Reshaping a nanobody against translation initiation factor IF-1

The starting design was a nanobody of 115 residues, set against a patch of strands and loops on translation initiation factor IF-1 from Acidobacteriota. Every structure and outcome here was computed, and none was tested at the bench.

The target: MMEEAAGLPGTIVELLPRRLFRVALDSRQGGSVVAHMTDSVRRNFVRLIEGDRVLVKLSLYDVTKGRIIGRITE

The starting nanobody, numbered sequentially rather than by an antibody scheme: QVQLVESGGALVQPGGSLRLSCAASGFKLSKRYMRWYRQAPGKEREWVAGMLGSKGVTSYEDSVKGRFTISRDDARNTVYLQMNSLKPEDTAVYYCNVFQEENYWGQGTQVTVSS

In CDR1, binder Y33 lay across target T11, V13 and A24, while binder R35 and framework Y37 hydrogen bonded to the target backbone at L25 and D26. Framework W47 rested on target D26 and R53. CDR2 covered target V13, E50, G51 and R53, and CDR3 reached target Q29, G30 and S32. Each variant was compared with the baseline, meaning the best design up to that point.

The first variant combined Y33I and N103D. Y33 had hydrogen bonded to target T11 as well as covering its patch, and N103 had bonded to the backbone of target Q29 and G30. The pair was predicted to make the binder far less potent, and no reliable pose emerged. Isoleucine lacks both ring and hydroxyl, and aspartate cannot donate a hydrogen bond as asparagine does, so either change could have been responsible.

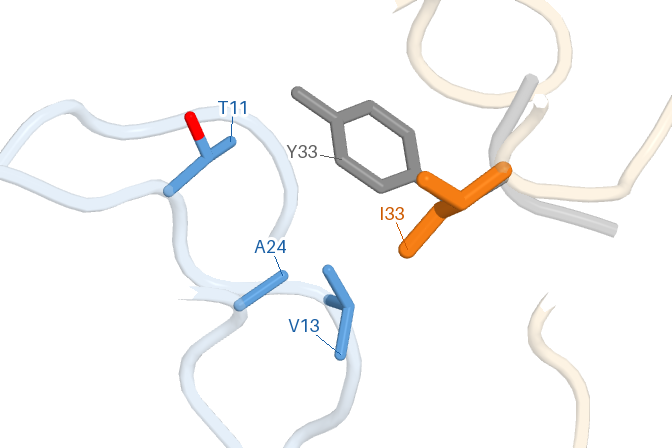
Y33I beside target T11, V13 and A24, with the old side chain gray, the new one orange and the target's residues blue. Only one of the repeated predictions is pictured each time, with dashes for its possible hydrogen bonds; the description keeps to bonds found in a majority of the models.

The same two contact points were next changed to larger residues, with Y33W and N103R. The modelled association seemed to deteriorate sharply, leaving no dependable placement. Both side chains may have been too large for the spaces available.

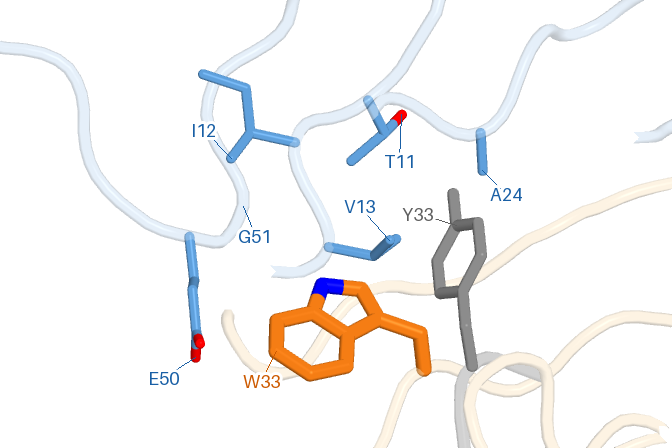
Y33W with target T11, V13, A24 and E50.

In CDR2, L52Y and S59M replaced a leucine lying against target V13 and E50 and a serine against target R53. The predicted consequence was greatly weakened binding, with no trustworthy pose. Added bulk under this loop may have held the binder off the surface.

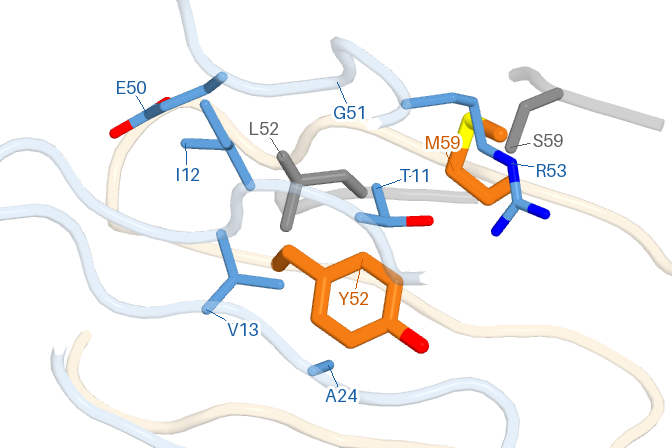
L52Y and S59M with target V13, E50, G51 and R53.

Y33F and R35M removed the groups that hydrogen bonded to target T11 and the L25 backbone. The calculations suggested much lower affinity and could not settle on a complex. Both replacements roughly preserved shape, which hinted that at least one of those polar groups mattered.

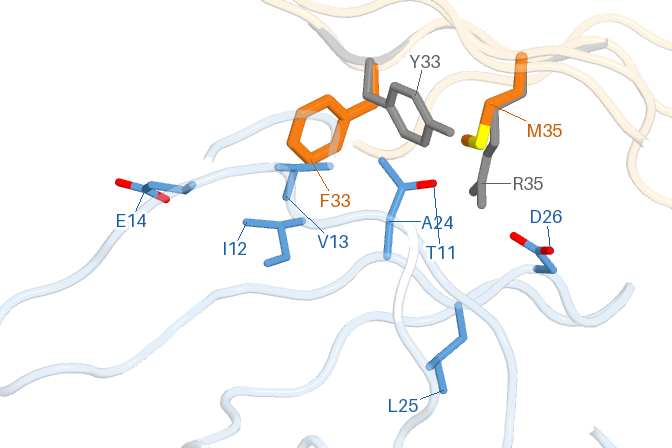
Y33F and R35M, laid onto the earlier design's pose, with target T11, V13, A24 and L25.

F99L changed a single CDR3 residue, whose ring had rested against target S32. Here the prediction flagged a gain in affinity, and the variant became the baseline. Leucine sat against target A24 instead, probably a better match between a compact hydrophobic side chain and alanine's methyl group.

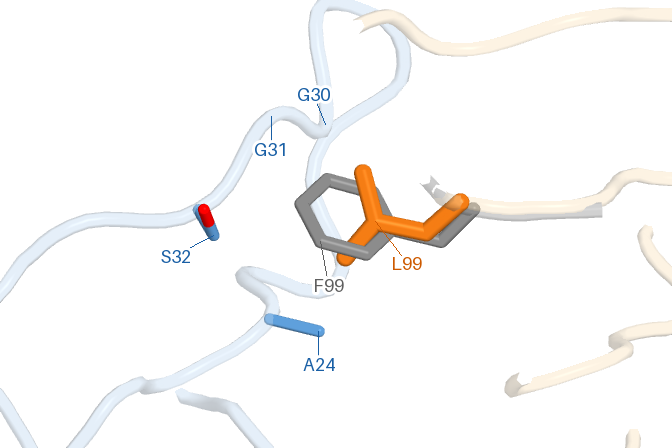
F99L with target A24, G30, G31 and S32.

Then came L29S and N103Q. Binder L29 had no steady partner, while N103 held the backbone of target Q29 and G30. The pair left the binder about equally potent in the prediction, and was not kept. The longer glutamine bonded to the target R28 backbone instead, and binder R35 lost a bond to the target G30 backbone. The new bond may have roughly offset those lost.

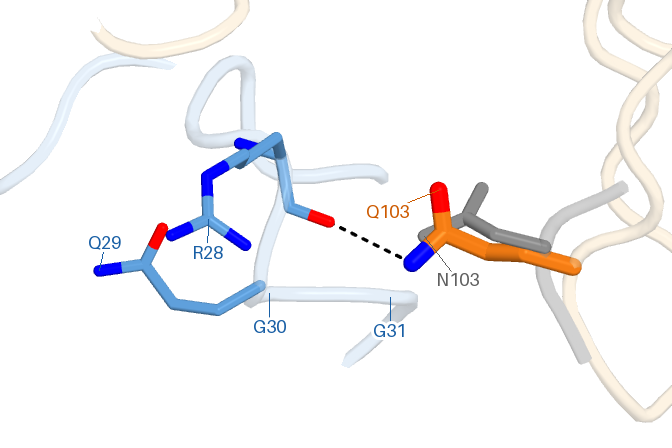
N103Q with target R28, Q29, G30 and G31.

R32K and K55R exchanged one basic residue for another at two sites. Binder R32 had no lasting contact, whereas K55 formed a salt bridge with target E50. With these changes the modelled association seemed to improve, and both entered the baseline. K32 still had no regular partner, while R55 lay along target E50 and hydrogen bonded to its backbone. That arrangement may have helped, but neither change could be credited alone.

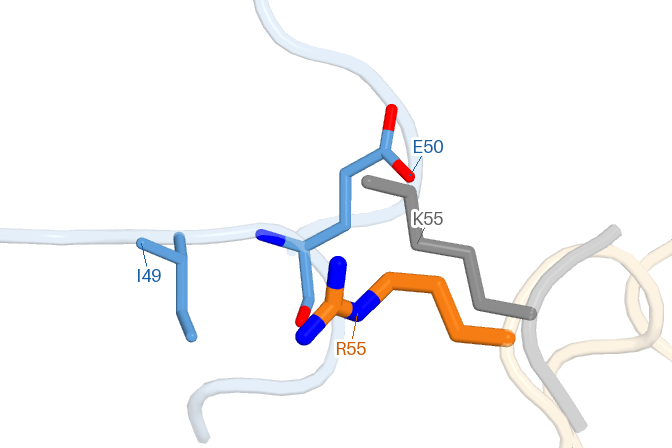
K55R with target I49 and E50.

K31P and L52T followed. Binder K31 had made no consistent contact, and L52 had leaned on target V13 and E50. The computed result was stronger binding, and both were carried forward. P31 remained without a partner, but T52 hydrogen bonded to target E50 while still pressing against it. The backbones of binder S54 and R55 also gained bonds to E50, and framework R45 gained one to the target R28 backbone. A small hydroxyl-bearing residue plausibly let CDR2 close around the glutamate, though proline may also have helped by stiffening CDR1.

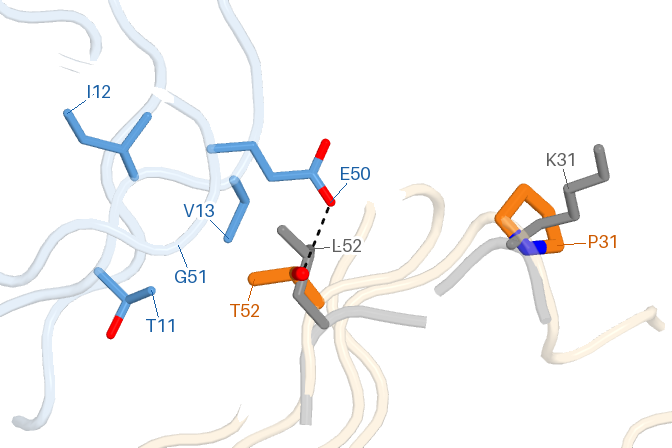
L52T and K31P with target V13, E50 and G51.

Y33R and S59R put arginines in place of the tyrosine over target T11, V13 and A24 and the serine against target R53. The predictions suggested a steep fall in affinity, with no credible pose. One positive charge would have faced a largely nonpolar patch and the other a fellow arginine, both likely poor matches.

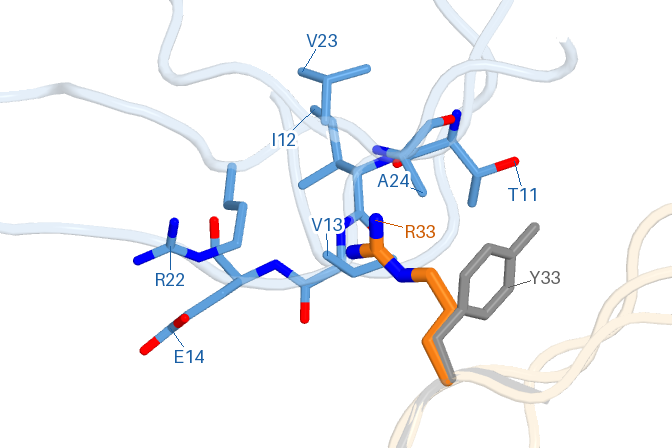
Y33R, laid onto the earlier design's pose, with target T11, V13, R22 and A24.

T52S and V57Y altered the threonine bonded to target E50 and the valine resting on target G51. The prediction pointed to a large affinity loss, and the binder could not be placed reliably. Serine kept the hydroxyl but gave up a methyl group, and tyrosine may have been too bulky for a close approach to glycine.

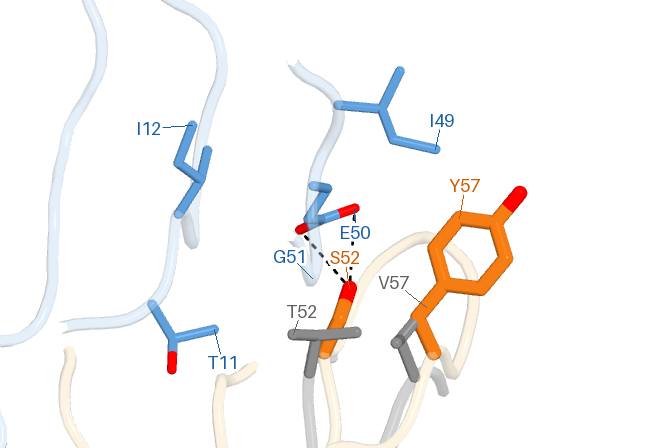
T52S and V57Y with target I49, E50 and G51.

Y33L was paired with G56Y, changing the tyrosine over target T11, V13 and A24 and a glycine that only grazed target E50. The binder came out less potent in the prediction, though it retained a pose. L33 touched only target V13, and Y56 found no steady partner. Elsewhere, binder Y37 lost a bond to the target S27 backbone, and binder R45 came close to the like charge of target R28. Leucine seemed to cover only part of the tyrosine's role, although G56Y may have shared in the loss.

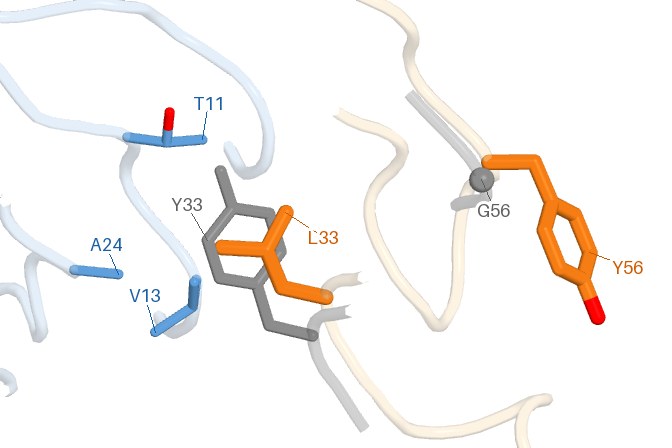
Y33L and G56Y with target T11, V13 and A24.

L29S, S30G and T58K involved three binder residues with no regular target contact. With all three, the computed association seemed to improve, and they joined the baseline. The new residues made no steady contacts either, so the contacts did not explain the gain.

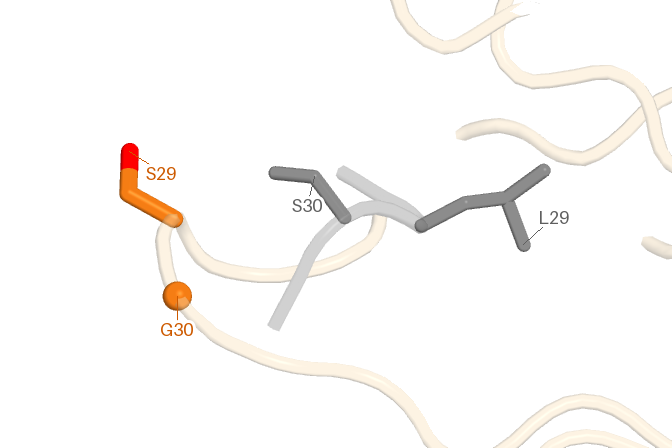
L29S and S30G, with the old binder laid onto the new pose and no target residue near enough to draw.

S54T and L99G changed a serine whose backbone bonded to target E50 and the leucine against target A24. The predicted effect was much weaker binding. T54 kept the backbone bond, but G99 merely brushed target A24, G31 and S32. Binder Q100 picked up contacts with target V13 and S32, while binder N103 lost its bond to target G30 and binder S59 left target R53. Removing the leucine side chain and loosening CDR3 was the likelier cause, though it was not isolated.

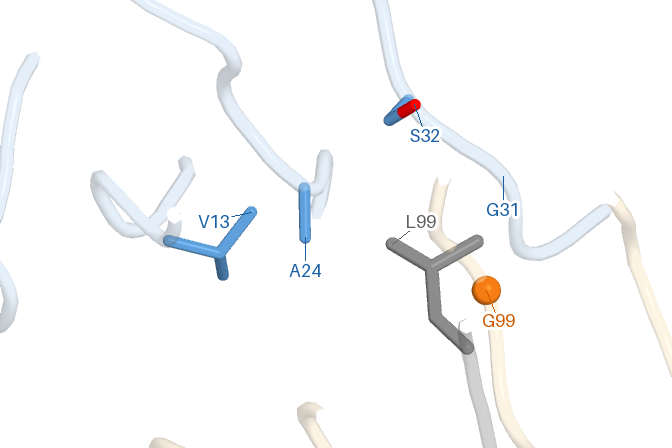
L99G with target V13, A24, G31 and S32.

G56L, on its own, added a side chain where glycine had skimmed target E50. The calculations left affinity about where it was, and the baseline stood. Leucine made equally little contact, suggesting that this position had room to spare but little to gain.

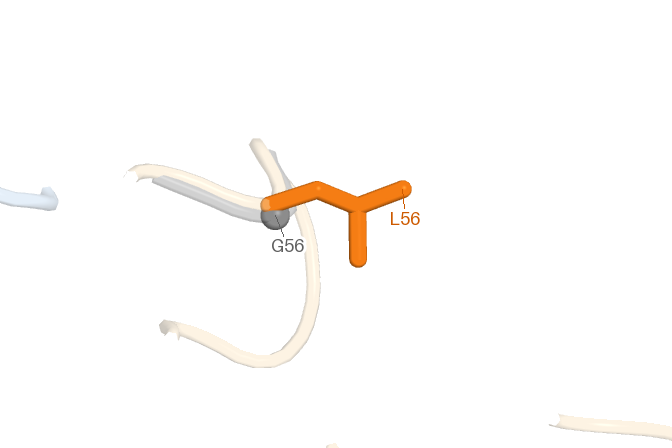
G56L, with no target residue near enough to draw.

Y33N and R35N shortened the residue bonded to target T11 and the one bonded to the backbone of target L25 and G30. The prediction flagged a severe loss of affinity, with no convincing pose. Asparagine can hydrogen bond, but probably lacked the reach and surface of the originals.

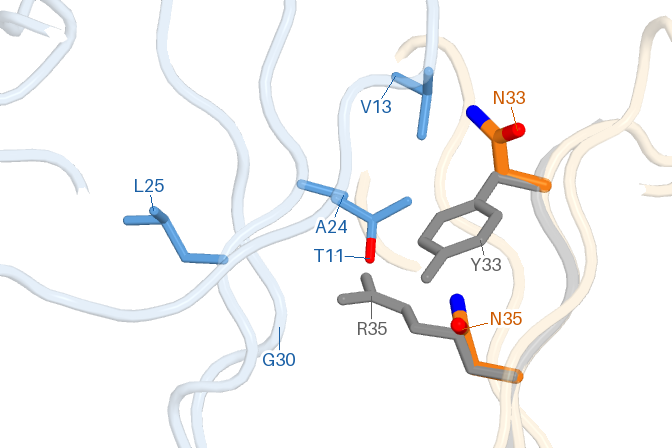
Y33N and R35N with target T11, V13, A24, L25 and G30.

R55K restored lysine where arginine had lain along target E50 and bonded to its backbone. The binder was predicted to be about equally potent, and R55 stayed. K55 still lay against E50 and bonded through its own backbone, but lost arginine's additional bond. Binder K32 gained a salt bridge with target E14, while L99 lost contact with target A24. These shifts may have balanced out, and arginine did not appear essential in this setting.

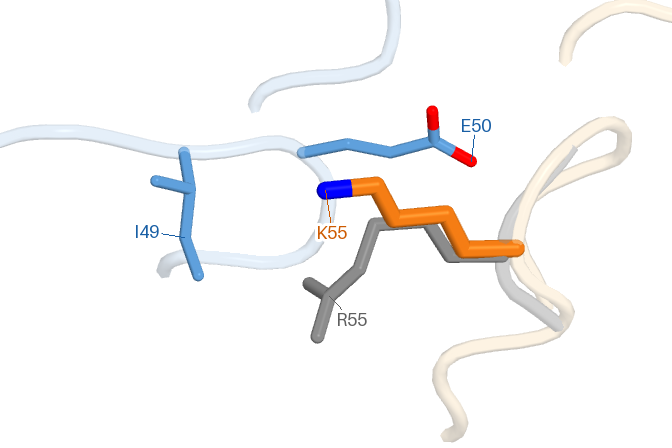
R55K with target I49 and E50.

The best design overall carried L29S, S30G, K31P, R32K, L52T, K55R, T58K and F99L. It was predicted to bind far better than the start, with a confidently modelled interface.

Its sequence: QVQLVESGGALVQPGGSLRLSCAASGFKSGPKYMRWYRQAPGKEREWVAGMTGSRGVKSYEDSVKGRFTISRDDARNTVYLQMNSLKPEDTAVYYCNVLQEENYWGQGTQVTVSS

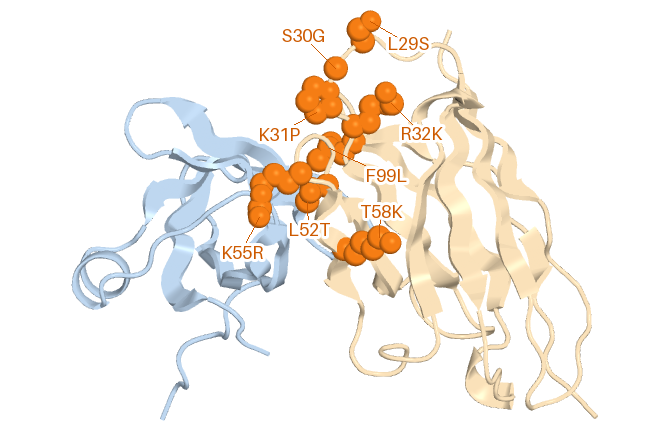
The whole final complex, with the target pale blue, the binder pale orange and the side chains that differ from the start as orange spheres.

For this target, the predictions favored tyrosine at binder position 33, with its ring over target T11, V13 and A24 and a hydrogen bond to T11. Every variant replacing it fared worse, although each carried a second change. They favored keeping binder R35, Y37 and N103 as partners for the exposed backbone between target L25 and G30, and W47 against target D26 and R53.

Around target E50, the predictions favored threonine at binder position 52, backbone bonds from positions 54 and 55, and either arginine or lysine at 55. Leucine suited position 99, near target A24. The changes to avoid, judging from paired variants, were bulky residues at binder positions 52, 57 and 59, glycine at 99, and short or nonpolar replacements for R35.